Scientist: The target is an AIDA repeat-containing protein from Escherichia coli, possibly just one domain, and the binder is a nanobody.

Target sequence: MLLENGGALLVRNGHQATNTTINSGGRQRVFSGGSATSTIINSSGEQEVSSGGSVTDTIINSGGRQRVSSGGSAIKTTIADGGRLQVDAGGSASQV

Starting nanobody: DVQLVESGGGLVQAGGSLRVSCAASGRTSSILGTGWFRQAPGKEREFVAAITLRIDITYYADSVKGRFTISRDSAKNTVYLQMNSLKPEDTAVYYCAAGRNAPPEGKFSEGEFDYWGQGTQVTVSS

This is the structural model for those sequences.
């Protein structure tokens, strides 16, 4: 699945996204019991996980961003040179 | 400073199979993707297949889907391209390429890869 140019995917309520690619202007929001696995975040793409959402095996390419906010969980994030992982208060990231 | 060495090219009859390998050495911990390109005589180099290291997402050019399989052995820093049901139009020099970014879906141009091997010849006879 490809997210770009203002496209947004909300992953919640026990739904799972797999193999998402997030390009410039794309966003993936994972919360409320949603999960995402094997997400690739390219330049100017964003994944945000919060409020009981979880993500696993995310790769942040150069210029991409993963943000883990209150109640969110990220496991096994890989960060390429120039990628950004931001963990806010109440967020959890492990095996980075 | 990454070095890529292809091997396993050769001559094979149409309908046959061949596996080519790409061994990486040097600062390989920064490599997040490996791909295969090929260049037939008189043609531009074209994308064949790619694999995202760590999570093993694979991509294929339409012309090879169902016939070629890319895979890896992380212990050996080696990526393989298994080529089945080979056709004369698969004849080319096959190049291994590696990048510091994971290969993005839909963007498999040469500019997405930072390191290149010397190539290995695959010849498919009719």
């Amino acid at each position: 699945m490809l997210l770009e140019n203002g496209g947004a995917l909300l992953v919640r309520n026990g739904h799972q996204a797999t193999n998402t690619t997030i390009n410039s202007g794309g966003r993936q929001r994972v919360f409320s019991g949603g999960s995402a696995t094997s997400t690739i975040i390219n330049s100017s793409g964003e994944q945000e996980v919060s409020s009981g959402g979880s993500v696993t095996d995310t790769i942040i390419n150069s210029g991409g961003r993963q943000r883990v906010s209150s109640g969110g969980s990220a496991i096994k994030t890989t960060i390429a040179d120039g990628g950004r992982l931001q963990v806010d208060a109440g967020g959890s990231a492990s095996q980075v | 400073d990454v070095q890529l060495v292809e091997s396993g090219g050769g001559l094979v009859q149409a309908g046959g199979s061949l596996r080519v390998s790409c061994a990486a050495s040097g600062r390989t911990s920064s490599i997040l993707g490996t791909g295969w390109f090929r260049q037939a005589p008189g043609k531009e180099r074209e994308f064949v297949a790619a694999i995202t290291l760590r999570i093993d997402i694979t991509y294929y050019a339409d012309s090879v889907k169902g016939r070629f399989t890319i895979s890896r052995d992380s212990a050996k820093n080696t990526v393989y391209l298994q080529m089945n049901s080979l056709k004369p139009e698969d004849t080319a020099v096959y190049y291994c390429a590696a990048g510091r970014n994971a290969p993005p879906e839909g963007k498999f141009s040469e500019g997405e890869f930072d390191y290149w091997g010397q190539g290995t010849q695959v010849t498919v006879s009719s």

Numbering is sequential along each chain, with no antibody scheme. Where is the site?

Colleague: Mostly on target loops, at Asn19, Ser38, Ile40, Asn42, Asp57, Ile59, Asn61, Ser62, Thr78 and Ala80, with Leu2, Thr21 and Asn23 on strands. All structures and outcomes here are model predictions, so experiments might show something different. We compare each design with the parent, the best one so far.

Scientist: What does p.Leu32Phe/p.Ile55Lys do to the nanobody?

Colleague: It ranks far worse, with no reliable pose. In the parent, Leu32 in CDR1 rests against target Thr78 and Ala80, while Ile55 in CDR2 lies across target Ser38, Ile40, Asp57 and Ile59. Phenylalanine may be too bulky, or lysine's charge unwelcome beside two isoleucines; the pair doesn't tell us which.

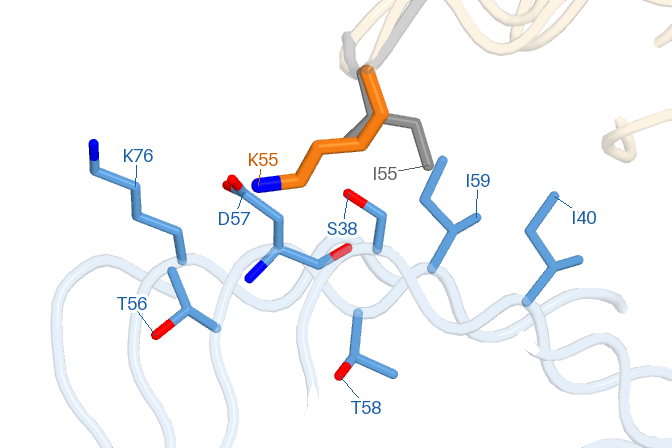
The p.Ile55Lys edit overlaid on the parent's pose near target Ser38, Ile40, Asp57 and Ile59, with the old side chain gray, the new one orange and target residues blue. Here and below, any dashes link polar atoms that lie close in one sampled model; some don't hold up in repeat predictions, and the text doesn't count them.

Scientist: And p.Ile55Thr/p.Ile57Leu, both in CDR2?

Colleague: That is far inferior by the score. The nanobody's Ile57 normally meets target Asn19, but this design cannot be placed with confidence. Leucine keeps the hydrophobic character, whereas threonine is smaller and more polar, so I suspect position 55.

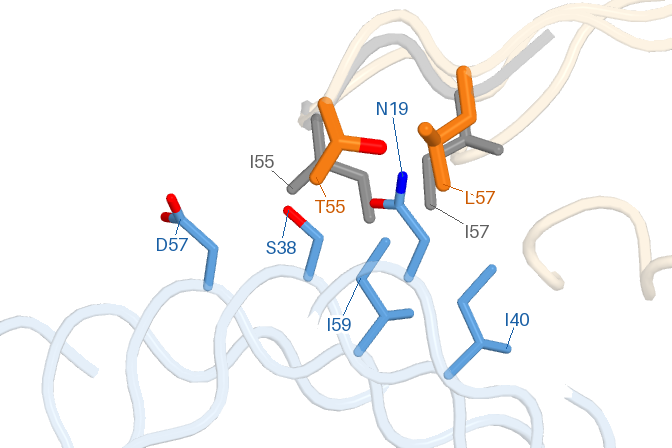
The p.Ile55Thr/p.Ile57Leu edits with target Asn19, Ser38, Ile40, Asp57 and Ile59.

Scientist: What about p.Ala102Val/p.Phe113Val in CDR3?

Colleague: It is predicted to impair binding severely, and the pose becomes uncertain. Ala102 sits against target Ile59 and hydrogen-bonds through its backbone to target Asn61, so a branched side chain may crowd that close approach. Phe113 has no lasting target contact, though it could support the loop.

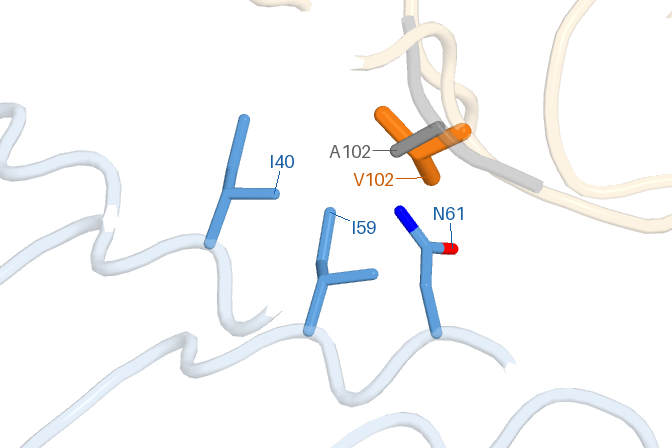
The p.Ala102Val edit beside target Ile40, Ile59 and Asn61.

Scientist: How does p.Leu32Pro/p.Ile57Phe fare?

Colleague: Far worse in the ranking, without a dependable pose. Proline restricts the backbone and lacks leucine's reach toward target Thr78 and Ala80, while phenylalanine puts a large ring near target Asn19. Either could be responsible.

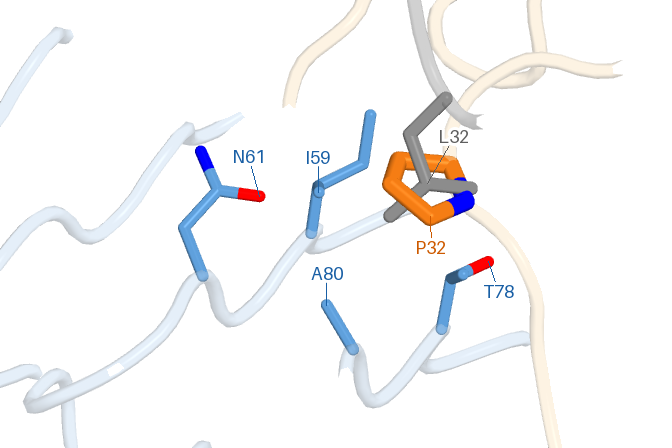
The p.Leu32Pro edit with target Ile59, Asn61, Thr78 and Ala80.

Scientist: Suppose we take p.Ile55Thr alone.

Colleague: It is expected to reduce affinity sharply. This edit is enough to lose the confident pose. Threonine is branched like isoleucine, but shorter and with a hydroxyl, so I infer that target Ile40 and Ile59 need a substantial nonpolar partner.

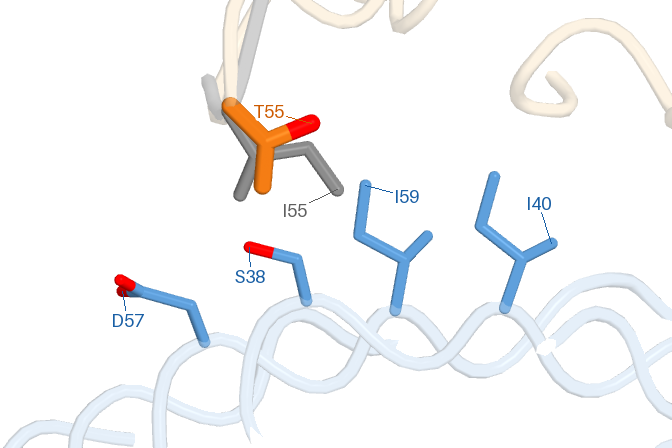
The p.Ile55Thr edit among target Ser38, Ile40, Asp57 and Ile59.

Scientist: And p.Pro103Lys, in CDR3?

Colleague: The design ranks far worse and has no convincing placement. Pro103 only grazes target Ile40, so its contacts explain little. Its rigid ring may hold the neighbouring Asn101 and Ala102 in position.

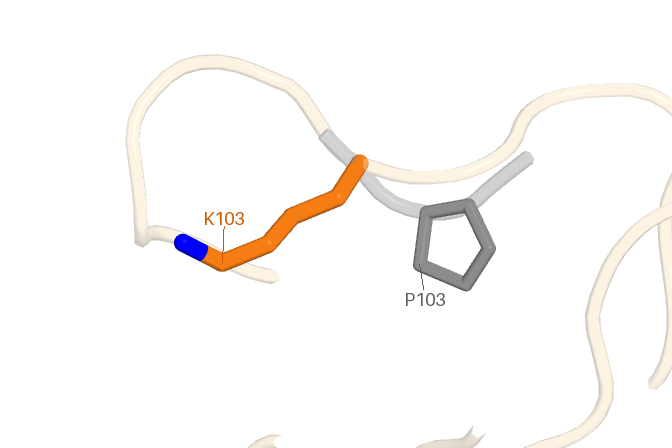
The p.Pro103Lys edit overlaid on the parent's pose.

Scientist: What comes of p.Ala102Val/p.Glu105Ile?

Colleague: By the score it is far inferior, again with an unresolved pose. Glu105 merely brushes target Met1 and Thr21. Both designs with Val102 fare badly, which points toward crowding at target Ile59 and Asn61, though each carries a second edit.

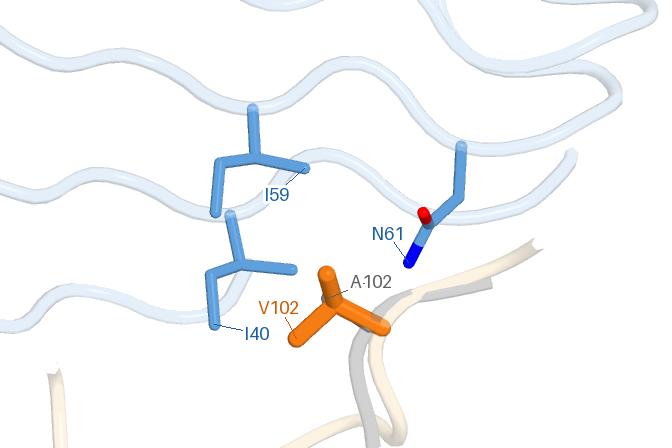
The p.Ala102Val edit near target Ile40, Ile59 and Asn61.

Scientist: How about p.Ser29Phe/p.Ala102Pro?

Colleague: The prediction is that it greatly impairs binding, and no trustworthy pose emerges. Ser29 in CDR1 makes no consistent target contact. Proline at 102 adds bulk and removes the backbone NH, which could disturb the bond to target Asn61, but Phe29 may contribute too.

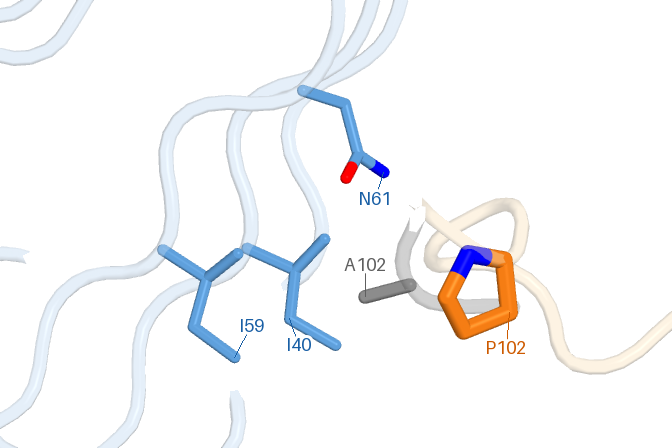
The p.Ala102Pro edit overlaid on the parent's pose by target Ile40, Ile59 and Asn61.

Scientist: What does p.Pro104Ala do?

Colleague: It ranks far better and becomes the parent. Pro104 lies against target Asn42, whereas Ala104 only skims target Thr21, Ile40 and Asn42, and the nanobody's Lys107 now settles against Asn42. Removing the ring plausibly lets CDR3 relax into a better fit, even though position 104 itself presses less on the target.

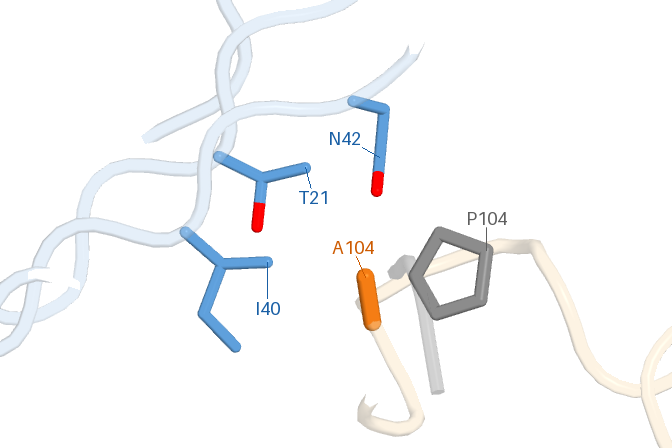
The p.Pro104Ala edit with target Thr21, Ile40 and Asn42.

Scientist: On that parent, what about p.Asn101Thr/p.Lys107Arg?

Colleague: It is expected to reduce affinity greatly. Asn101 contacts target Asn61 and hydrogen-bonds to the backbone of target Ser62; threonine keeps the contact but loses the bond. Arg107 still meets target Asn42, and Ile55 gains packing on target Ile40. The missing bond is the likeliest cause, though arginine isn't cleared.

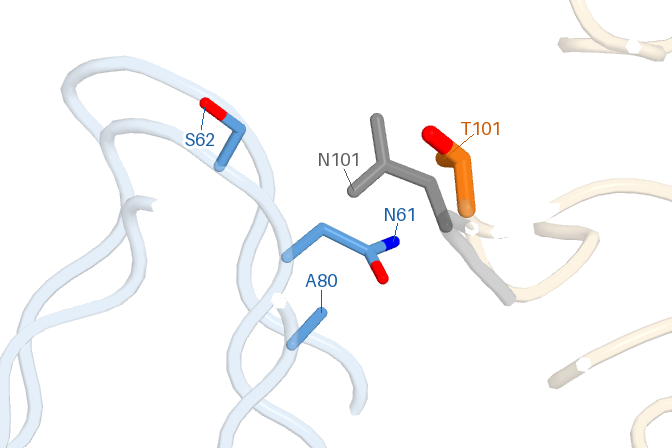
The p.Asn101Thr edit beside target Asn61, Ser62 and Ala80.

Scientist: And p.Thr52Tyr/p.Asn101Gly?

Colleague: That design is far inferior by the score, with no credible pose. Glycine has no side chain to offer target Asn61 or Ser62. Thr52 in CDR2 just grazes target Ile40, and a tyrosine might not fit there.

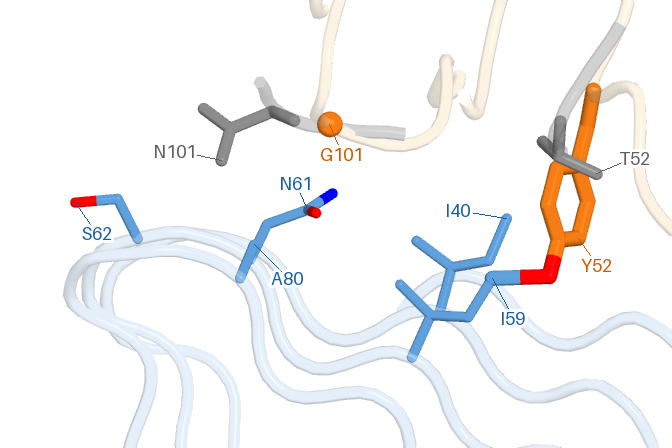
The p.Thr52Tyr/p.Asn101Gly edits with target Ile40, Ile59, Asn61, Ser62 and Ala80.

Scientist: What happens with p.Leu53Pro/p.Asn101Lys?

Colleague: It ranks far worse, and its placement is uncertain. Lysine can donate hydrogen bonds, but is probably too long to mimic asparagine at target Ser62. Leu53 has only slight contact with target Ile59, yet proline there could distort CDR2.

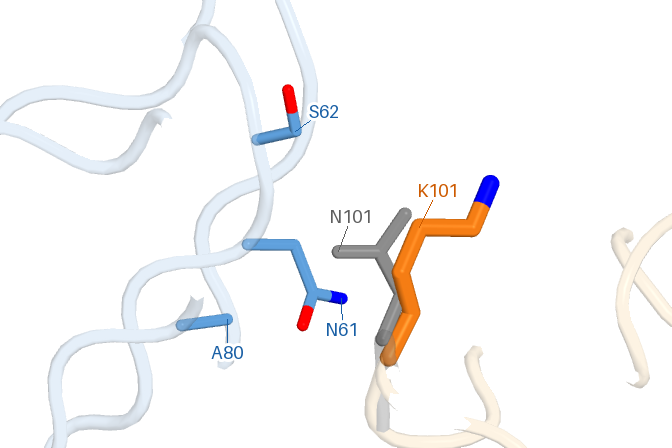
The p.Asn101Lys edit near target Asn61, Ser62 and Ala80.

Scientist: How does p.Leu53Tyr/p.Arg100Lys compare?

Colleague: It is predicted to improve binding, and it takes over as parent, keeping Ala104. Tyr53 brushes target Ile59 as leucine does, and Lys100 brushes target Ala80 as arginine does. Ile55 sits more firmly on target Ile40, hinting at an indirect effect, but the edited residues' own contacts don't explain the gain.

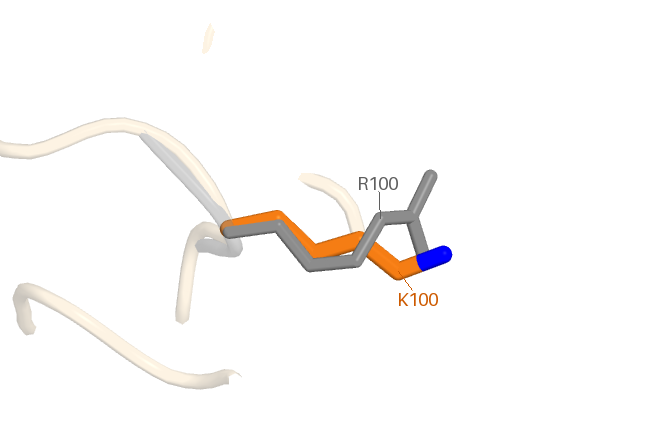
The p.Arg100Lys edit in the nanobody.

Scientist: What if p.Lys100Arg puts the arginine back?

Colleague: It ranks about the same, so the parent keeps Lys100. Arginine lightly touches target Asp81 as well as Ala80, to no evident benefit. Since either basic residue serves, Tyr53 probably accounts for the previous gain.

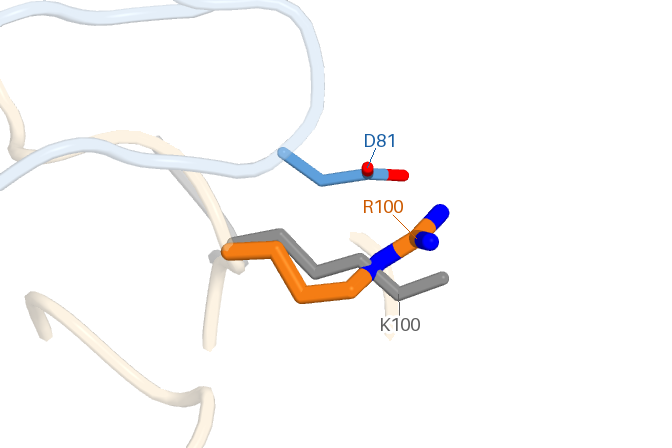
The p.Lys100Arg edit with target Asp81.

Scientist: And p.Leu32Trp/p.Lys107Asn?

Colleague: Expect a large reduction in affinity; the model finds no settled pose. Tryptophan may overfill leucine's place at target Thr78 and Ala80, and asparagine may be too short to reach target Asn42 as lysine does. We can't separate the two.

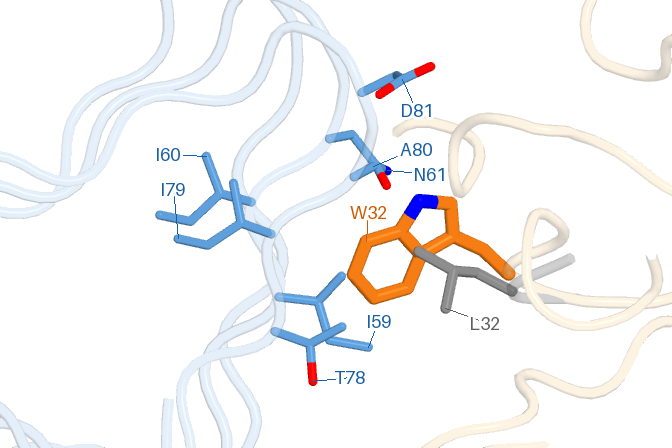
The p.Leu32Trp edit overlaid on the parent's pose near target Ile59, Asn61, Thr78 and Ala80.

Scientist: What about p.Ile55Ala/p.Tyr59Asn?

Colleague: The score makes it far inferior. Ala55 loses isoleucine's hold on target Ser38, Ile40, Asp57 and Ile59, and the nanobody's Asn59 loses tyrosine's faint contact with Ile40. The nanobody's Ile57 now leans on target Ser38 and Ile40, apparently without compensating. That fits the need for nonpolar bulk at 55.

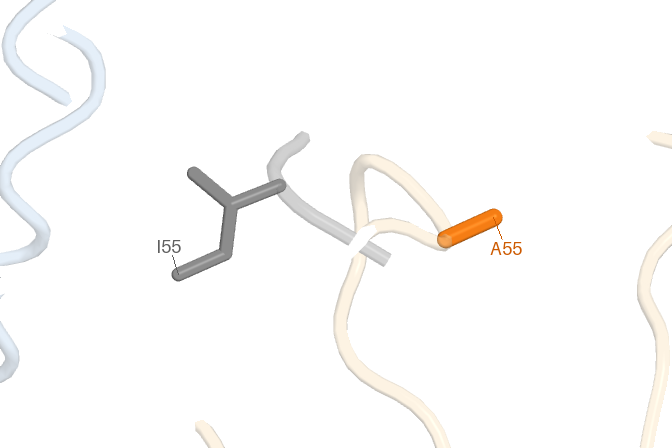
The p.Ile55Ala edit, with the parent overlaid on the new pose.

Scientist: And p.Ile57Glu/p.Ala102Tyr?

Colleague: It is predicted to impair binding heavily, leaving no reliable pose. In this parent Ile57 only skims target Asn19 and Ser38, and glutamate brings a charge to that edge. Tyrosine far exceeds alanine's size beside target Ile59 and Asn61, consistent with crowding, though not proof of it.

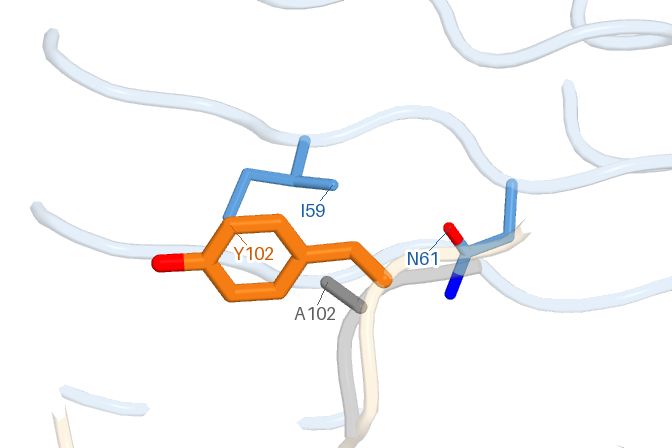
The p.Ala102Tyr edit beside target Ile59 and Asn61.

Scientist: Which design is best overall?

Colleague: The one carrying p.Leu53Tyr/p.Arg100Lys/p.Pro104Ala. It ranks far better than the start and has a confidently predicted interface, in which Ala104 rests on target Ile40 and the nanobody's Arg54 on target Thr78.

Final nanobody: DVQLVESGGGLVQAGGSLRVSCAASGRTSSILGTGWFRQAPGKEREFVAAITYRIDITYYADSVKGRFTISRDSAKNTVYLQMNSLKPEDTAVYYCAAGKNAPAEGKFSEGEFDYWGQGTQVTVSS

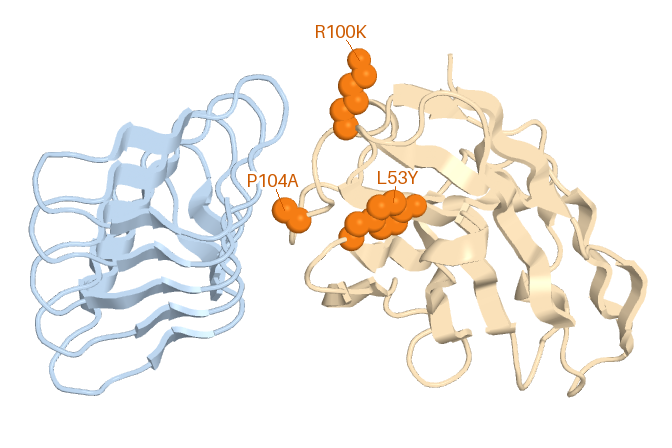
The final complex, with the target pale blue, the nanobody pale orange and side chains that differ from the start as orange spheres.

Scientist: So what does this target want from a binder?

Colleague: The predictions favor a sizeable nonpolar side chain, isoleucine, at nanobody position 55 over target Ile40 and Ile59. In CDR3 they favor Asn101 bonding to target Ser62, a small Ala102 with its backbone bonded to target Asn61, proline at 103 and alanine at 104, with Lys107 reaching target Asn42. Leu32 and Arg54 cover the target's Thr78 region, tyrosine seems to help at 53, and 100 takes lysine or arginine.

The clearest things to avoid are threonine at 55, lysine at 103 and proline at 104, each compared through a single edit. With less certainty, because those edits come in pairs, the predictions also argue against aromatics or proline at 32, replacing Asn101, and anything larger than alanine at 102.